# Tuning a nanobody against an anti-sigma factor antagonist

A methionine, with its flexible, sulfur-bearing side chain, sits on a helix beside a second methionine and just beyond a cluster of acidic residues. This patch belongs to our target, an anti-sigma factor antagonist from unclassified Candidatus Margulisiibacteriota.

Target sequence (possibly one domain of the protein): MKNVTTTKKGSVIIMAIDGDIEFDDSIQLNETFNTIIKKDSAKIVLDLKDCNYIDSSGLGALVEGLKATQKANGDLRLCHLNEDFQEILMMTRIIKYFQVFDSLDDAINSF

Starting binder, a nanobody: QVQLVESGGGLVQAGGSLRLSCAVSGRTLSIYDMGWFRQAPGKEREFVAGIQGYDDSTYVADSAKGRFTISRDNAKNSVYLQMDSLKPEDTALYYCAALRSNRNRNVWDESQYKYWGQGTQVTVSS

Folding the sequences together gives this model.
């Protein structure tokens, strides 16, 4: 995971992920989710436009982030999944827990 | 690039059966919701049946309930429409369509489908 960019639009926080989510990246993801929820908003959009792969620890971080946002009366929603990333979520059967959108605007407006 | 090719259409007597196939190439079928749509002469294209990629849930239009069954075979990268008890009003050009699978997206919503086949003609004579 090369970079995480955080921006805000209204009450929605957008996390743009640049690069694959692997190894210890799950730690940074969980810390970022918790910081955003504590300091800003539990309405988070994860923009995966520049992310092609996620490992098992990263999948765990997504599930923990989903639980944390929902506990705080928000949600973690995903957009810009490429076909490789979507296949991983479908093969692991976790895609059904997330709302997934084709565009960033649709994900933002879903809140 | 995803490509869809329908086959299995033809001329059949009322009460007969046909099995349509949709071969998917360029990408694995598993990430798509798949739909069958049909267009009769002078009519708008309408939903016939659909199958969701993420949980294999199937949906069949009221006009085809109990007569048509949609299925998929990920190993053959294909979707099938089994059409039984065919009626003259089933006469149409049948299209296979694909859309990236998404939770809560409606497989019957024609406007969301990105990839379409060329169609295969089904003609049911009395």
């Amino acid at each position: 995971m090369k970079n995480v960019t955080t921006t805000k639009k209204g009450s929605v926080i957008i996390m743009a992920i640049d690069g694959d989510i692997e190894f210890d990246d799950s730690i940074q993801l969980n810390e970022t989710f918790n910081t955003i929820i504590k300091k800003d908003s539990a309405k988070i959009v994860l923009d995966l436009k520049d992310c092609n792969y996620i490992d098992s620890s990263g999948l765990g971080a997504l599930v923990e982030g989903l639980k944390a946002t929902q506990k705080a009366n928000g949600d973690l929603r995903l957009c810009h999944l490429n076909e490789d990333f979507q296949e991983i979520l479908m093969m692991t059967r976790i895609i059904k827990y997330f709302q997934v959108f084709d565009s960033l605007d649709d994900a933002i407006n879903s809140f | 690039q995803v490509q869809l090719v329908e086959s299995g259409g033809g001329l059949v007597q009322a009460g007969g059966s046909l099995r349509l196939s949709c071969a998917v190439s360029g990408r694995t079928l598993s990430i798509y919701d798949m739909g069958w749509f049909r267009q009769a002469p002078g009519k708008e294209r309408e939903f016939v049946a659909g199958i969701q990629g993420y949980d294999d849930s199937t949906y069949v239009a009221d006009s085809a309930k109990g007569r048509f069954t949609i299925s998929r075979d990920n190993a053959k990268n294909s979707v099938y429409l089994q059409m039984d008890s065919l009626k003259p009003e089933d006469t149409a050009l049948y299209y296979c369509a694909a859309l990236r699978s998404n939770r809560n997206r409606n497989v019957w919503d024609e406007s969301q489908y990105k990839y379409w086949g060329q169609g295969t003609q089904v003609t049911v004579s009395s």

Every structure and outcome here is computed rather than measured. Numbering runs sequentially along each chain, without an antibody scheme. Each variant adds one mutation to the best design so far and is compared with it.

## S30V

Q: In which direction does S30V shift predicted affinity for the target?

A: Upward; affinity likely rises. The starting binder has no reliable placement on the target. With valine in CDR1 it finds one, and Val30 rests against the target's Met90 and Met91. A nonpolar side chain probably suits these methionines better than serine's hydroxyl does. S30V is carried forward.

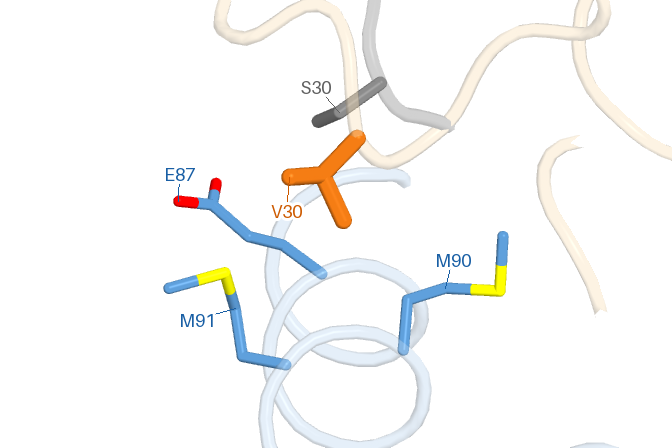
S30V near the target's Glu87, Met90 and Met91, with the old side chain gray, the new one orange and target residues blue. Here and below, any dashes link polar atoms that lie close in one sampled model; the description keeps to bonds found in a majority of the models.

## S101R

Q: What impact does S101R have on binding strength?

A: Predicted binding strength decreases sharply. In CDR3, Ser101 hydrogen-bonds through its backbone to the target's Gln86, whereas the arginine variant has no dependable pose. Arginine has the same backbone atoms, so its long, charged side chain is the likely obstacle. Serine stays.

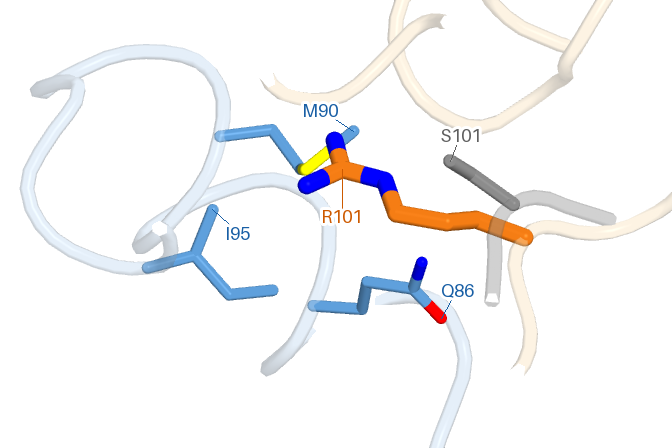
S101R laid onto the earlier design's pose, with the target's Gln86, Met90 and Ile95.

## T28S

Q: Is T28S a help, a hindrance or neither for binding the target?

A: Neither, really, as predicted. CDR1's Thr28 lies against the target's Glu87, and serine, one methyl group smaller, only grazes it. That extra packing seems to matter little. The best design so far keeps threonine.

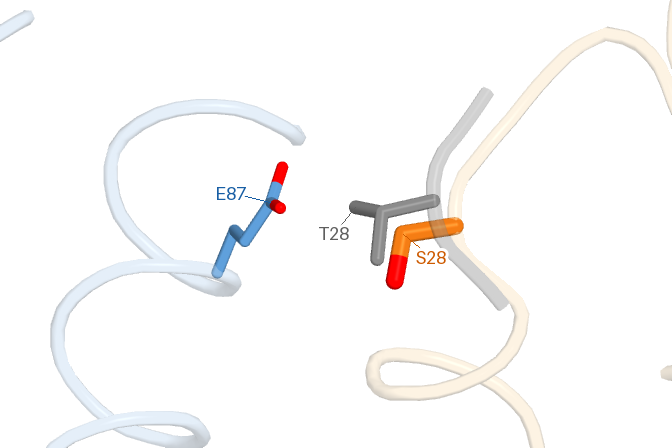
T28S beside the target's Glu87.

## D55Y

Q: Does D55Y undermine what the best design so far does well?

A: No, it is predicted to build on it. Asp55 in CDR2 has no lasting contact, while tyrosine leans on the target's Lys96, plausibly because a ring pairs well with lysine's long side chain.

Next door, the binder's Tyr54 gains hydrogen bonds to the backbone of the target's Ile95 and Phe98 and packs against its Val100. The binder's Arg105 loses a salt bridge to the target's Asp102, but the trade is favorable overall. D55Y is carried forward.

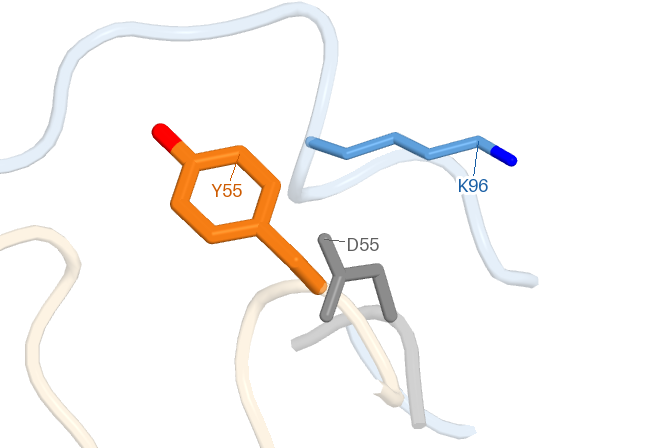
D55Y beside the target's Lys96.

## R100Y

Q: Which way does R100Y move predicted affinity?

A: Downward, and steeply. CDR3's Arg100 hydrogen-bonds to the backbone of the target's Leu81 and Asn82, packs against Glu83 and Gln86, and also hydrogen-bonds to Gln86. With tyrosine, the binder cannot be placed reliably. A rigid ring with one hydroxyl presumably cannot replace arginine's several hydrogen-bond donors. Arginine stays.

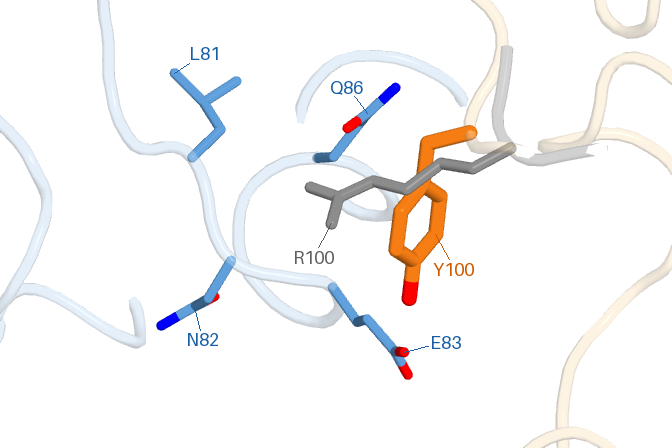
R100Y with the target's Leu81, Asn82, Glu83 and Gln86.

## Y55E

Q: How does Y55E affect binding strength?

A: Binding is predicted to weaken. The binder's Tyr55 rests on the target's Lys96, but glutamate makes no stable contact, despite its complementary charge. The binder's Tyr54 also loses its packing on Lys96 and its backbone partners, Ile95 and Phe98.

Other links appear, from the binder's Tyr32, Arg103 and Arg105 to the target's Glu83, Lys96 backbone and Asp102 respectively, but evidently fail to compensate. Tyr55 stays.

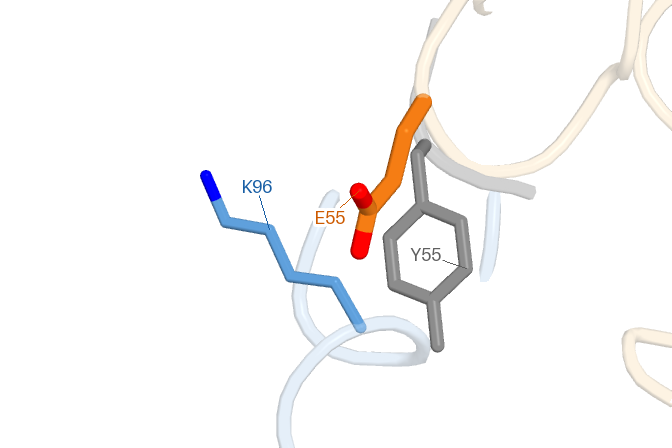
Y55E beside the target's Lys96.

## R27E

Q: What is your verdict on R27E: help, hindrance or neither?

A: A major hindrance to predicted binding. CDR1's Arg27 forms salt bridges with the target's Glu83, Asp84 and Glu87, and also packs against Glu83 and hydrogen-bonds to its backbone. The glutamate variant has no trustworthy pose, most likely because it turns attraction to this acidic cluster into repulsion. Arg27 stays.

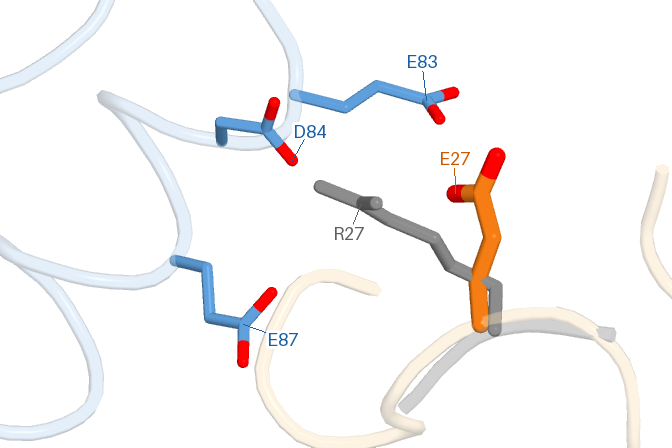
R27E laid onto the earlier design's pose, with the target's Glu83, Asp84 and Glu87.

## I31E

Q: Does I31E undercut the strengths of the best design so far?

A: Yes, severely, according to the prediction. CDR1's Ile31 nestles against the helix at the target's Glu83, Gln86, Glu87 and Met90. With glutamate, no convincing pose remains. Losing isoleucine's nonpolar shape probably hurts, and a negative charge between two glutamates may add to the cost. Ile31 stays.

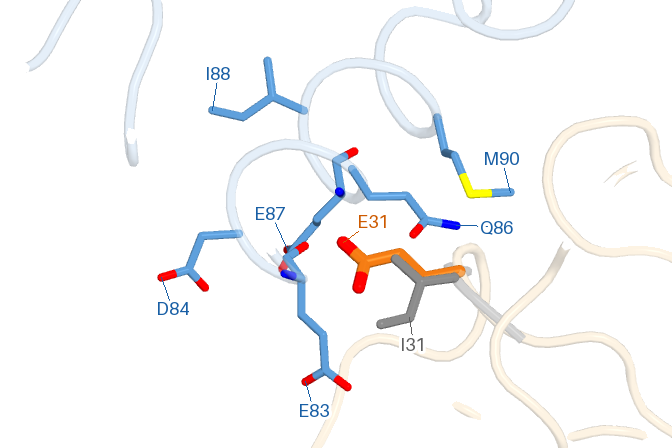
I31E laid onto the earlier design's pose, with the target's Glu83, Asp84, Gln86, Glu87, Ile88 and Met90.

## G53S

Q: In which direction does G53S push affinity?

A: Downward; predicted affinity drops. At this CDR2 position, glycine and serine both just brush the target's Met90. The change shows in the binder's Tyr54, which now packs on Met90 and gives up its contacts with the target's Ile95, Lys96 and Phe98. Glycine may supply the room or backbone freedom needed to position its neighbor, and it stays.

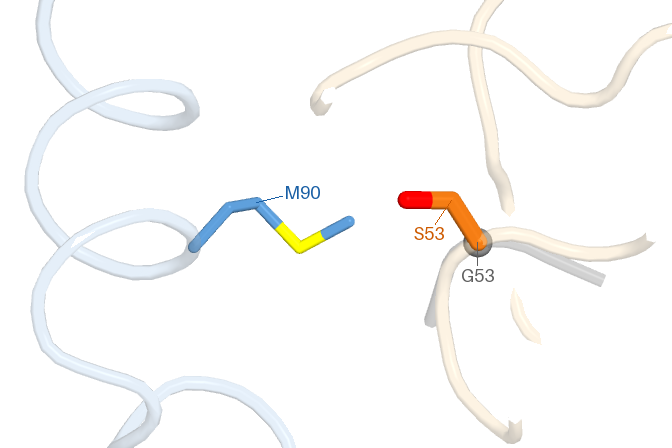
G53S beside the target's Met90.

## R103L

Q: What does R103L do to binding strength?

A: Modelled binding strength decreases. CDR3's Arg103 lies along Gln99 in a target strand, whereas leucine only skims Phe98. The binder's Arg100 gains packing on the target's Asn82, and Arg105 a salt bridge to its Asp102, but Tyr54 lets go of the target's Ile95, Lys96 and Phe98. Arginine's reach may help hold the binder against this strand, and it stays.

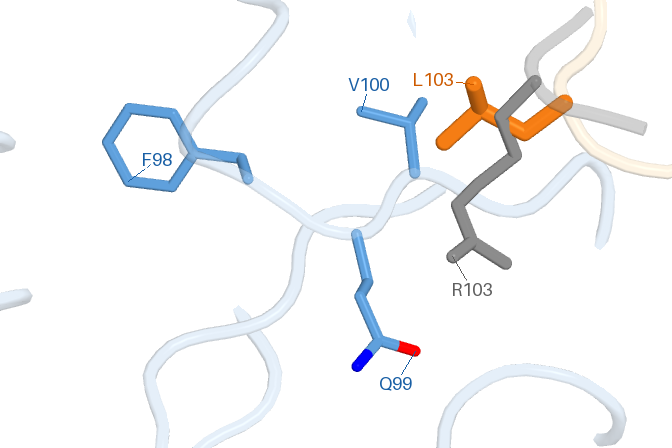
R103L with the target's Phe98, Gln99 and Val100.

## R103E

Q: Would you call R103E a help, a hindrance or neither?

A: A large hindrance, as modelled. Arginine's packing on the target's Gln99 gives way to faint contact with Phe98, Gln99 and Val100. The binder's Tyr54 moves onto Met90 and loses the same three target partners as in R103L. The steeper fall may reflect a negative charge approaching the target's Asp102, though the contacts do not establish this. Arg103 stays.

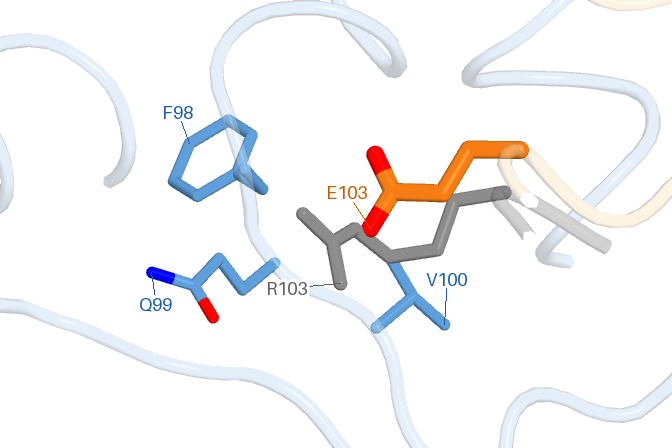
R103E with the target's Phe98, Gln99 and Val100.

## N102K

Q: Does N102K erode what the best design so far achieves?

A: No, predicted binding improves. The binder's Asn102, in CDR3, hardly reaches the target's Asp102, which happens to share its number. Lysine is longer and positively charged, and forms a salt bridge with it, the likely source of the gain. The binder's Thr28 also picks up a hydrogen bond to the target's Glu87. N102K is carried forward.

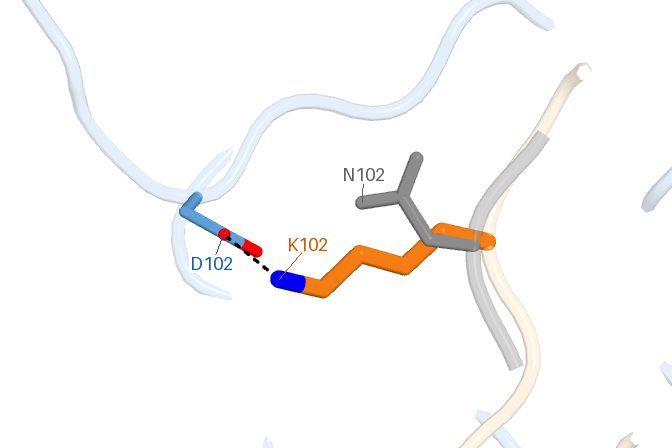
The binder's N102K beside the target's Asp102.

## I31L

Q: Which way does I31L shift affinity?

A: Far downward, in the prediction. The binder's Ile31 packs against the target's Glu83, Glu87 and Met90, yet its isomer leucine leaves the binder without a reliable pose. Leucine branches one carbon farther from the backbone. Together with I31E, this suggests that the spot needs isoleucine's particular shape as well as its nonpolar character. Ile31 stays.

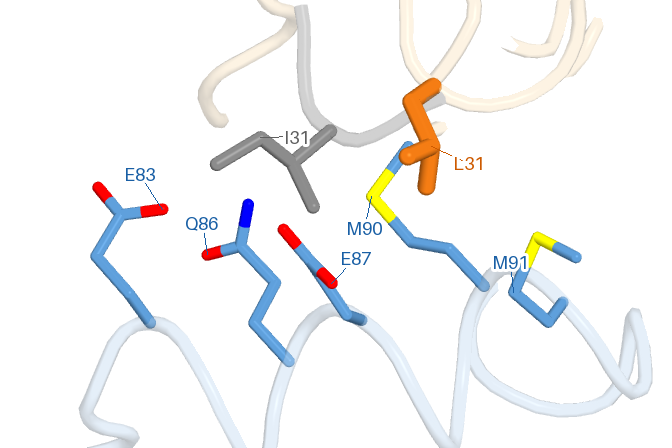
I31L with the target's Glu83, Gln86, Glu87, Met90 and Met91.

## L99V

Q: What is the impact of L99V on binding strength?

A: Predicted binding strength increases. Neither leucine nor valine at this CDR3 position keeps in touch with the target, so the contacts do not explain the gain. Valine might help shape the loop that carries the binder's Arg100, but that is conjecture. L99V is carried forward.

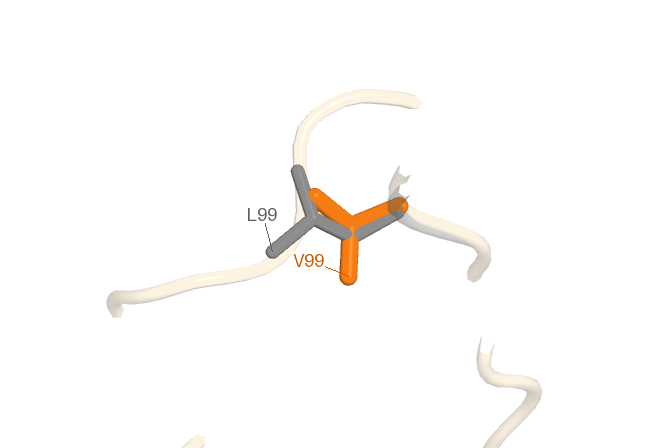
L99V, with no target residue close enough to be drawn.

## K114D

Q: How would you judge K114D: help, hindrance or neither?

A: Neither; expected binding is about the same. Lysine and aspartate at this late CDR3 position both lack a steady target contact, which probably explains why reversing the charge matters so little. The best design so far keeps Lys114.

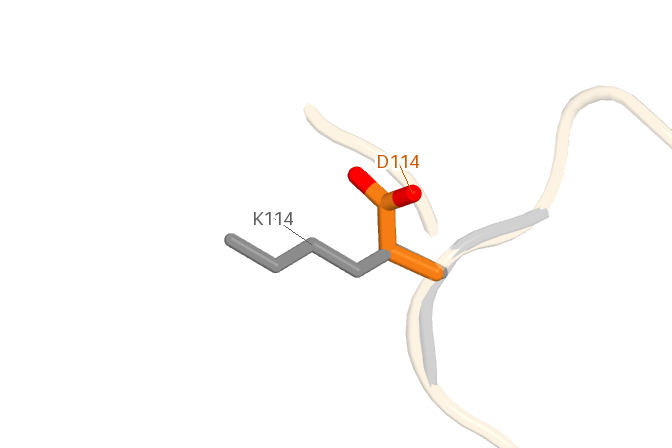
K114D, with no target residue close enough to be drawn.

## G53A

Q: Does G53A undermine the best design so far?

A: Yes, predicted binding weakens. Like glycine, alanine only grazes the target's Met90. The binder's Tyr54 again shifts onto Met90 and loses its hydrogen bonds to the backbone of Ile95 and Phe98. The binder's Ile31 gains packing on the target's Gln86, while Ser101 loses it on Met90. As with serine, even a small side chain seems to unseat Tyr54. Gly53 stays.

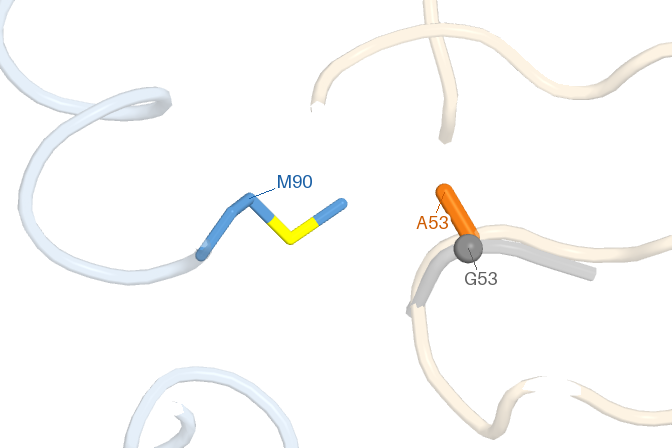
G53A beside the target's Met90.

## T28Y

Q: In which direction does T28Y send affinity?

A: Sharply downward, by prediction. Tyrosine packs against the target's Glu87, as threonine does, but over in CDR2 the binder's Tyr54 loses its bonds to the backbone of the target's Ile95 and Phe98. Since serine is tolerated at position 28, the bulky ring may be nudging the whole binder out of alignment. Thr28 stays.

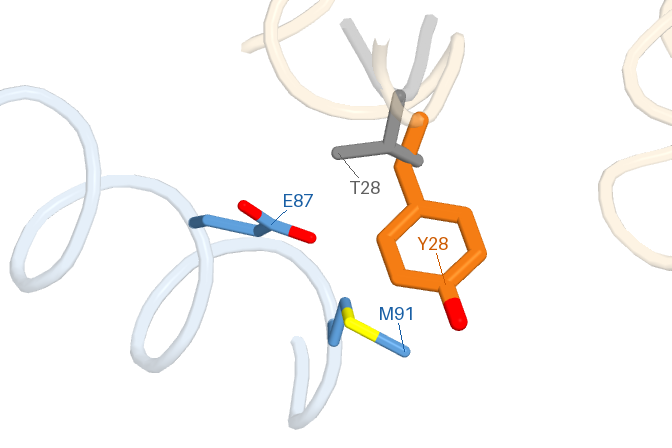
T28Y with the target's Glu87 and Met91.

## R100Q

Q: How does R100Q change binding strength?

A: Computed binding strength falls greatly. The binder's Arg100 engages the target's Leu81, Asn82, Glu83 and Gln86, whereas the glutamine variant has no credible pose. Glutamine can donate hydrogen bonds but is shorter and uncharged. Since tyrosine fares badly too, the site appears to need arginine's combination of reach, charge and donors. Arg100 stays.

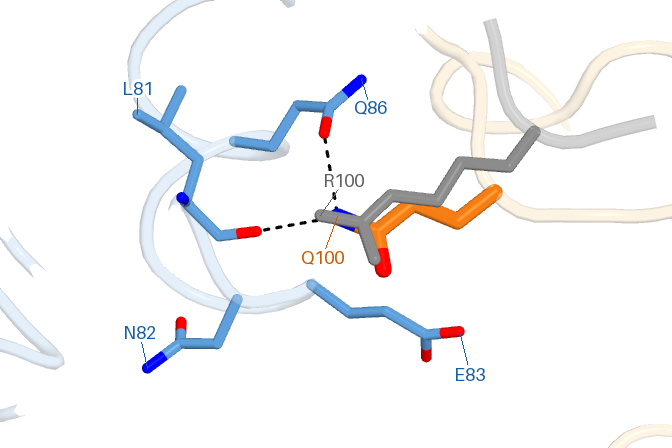
R100Q with the target's Leu81, Asn82, Glu83 and Gln86.

## Y55R

Q: Is Y55R a help, a hindrance or neither?

A: A hindrance, the prediction says. Arginine still packs on the target's Lys96, but the binder's Tyr54 moves onto Met90 and away from Ile95, Lys96 and Phe98. Touching Lys96 is evidently not enough. Aspartate, glutamate and arginine all trail tyrosine at position 55, suggesting that an uncharged ring seats Tyr54 best. Tyr55 stays.

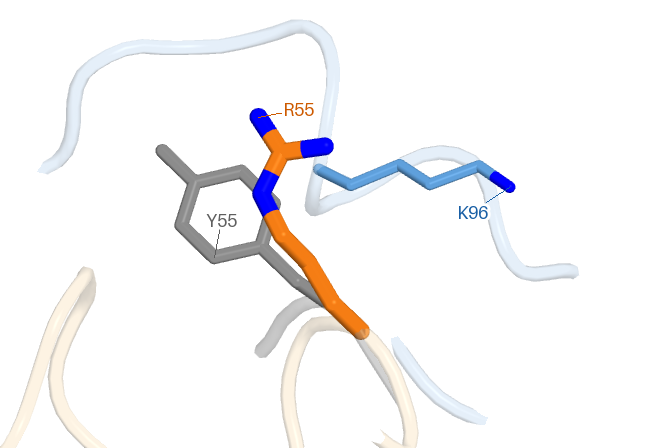
Y55R beside the target's Lys96.

## The best design overall

The best design combines S30V, D55Y, L99V and N102K. It is predicted to bind far better than the start, with moderate confidence in the modelled interface.

Final sequence: QVQLVESGGGLVQAGGSLRLSCAVSGRTLVIYDMGWFRQAPGKEREFVAGIQGYYDSTYVADSAKGRFTISRDNAKNSVYLQMDSLKPEDTALYYCAAVRSKRNRNVWDESQYKYWGQGTQVTVSS

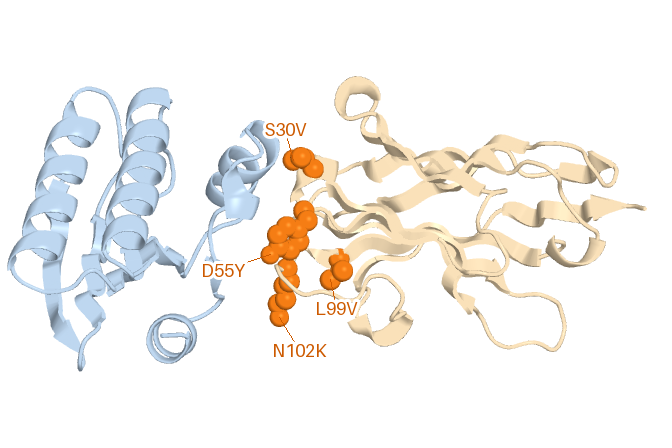
The final complex, with the target pale blue, the binder pale orange and side chains that differ from the start as orange spheres.

## What this target wants from a binder

Along the target's helix, the predictions favor arginine at binder position 27 for the acidic Glu83, Asp84 and Glu87, and at position 100 for Gln86 and the backbone of Leu81 and Asn82. They favor valine at 30 against the two methionines, isoleucine specifically at 31, and small residues at 28 and 101.

In CDR2, they favor Tyr54 hydrogen-bonded to the backbone of the target's Ile95, Phe98 and Val100, flanked by glycine at 53 and a tyrosine at 55 that rests on Lys96. The binder's Asp56 adds a salt bridge to the target's Arg93, though no variant tests it. In CDR3, lysine at 102 suits the target's Asp102 and arginine at 103 its Gln99, while valine at 99 is preferred without direct contact.

The predictions argue against acidic residues at binder positions 27, 31 and 103, bulk at 28 or 101, a side chain at 53, charge at 55, and replacing Arg100. Every variant that breaks Tyr54's bonds to the target backbone is predicted to bind less well, even when it gains contacts elsewhere.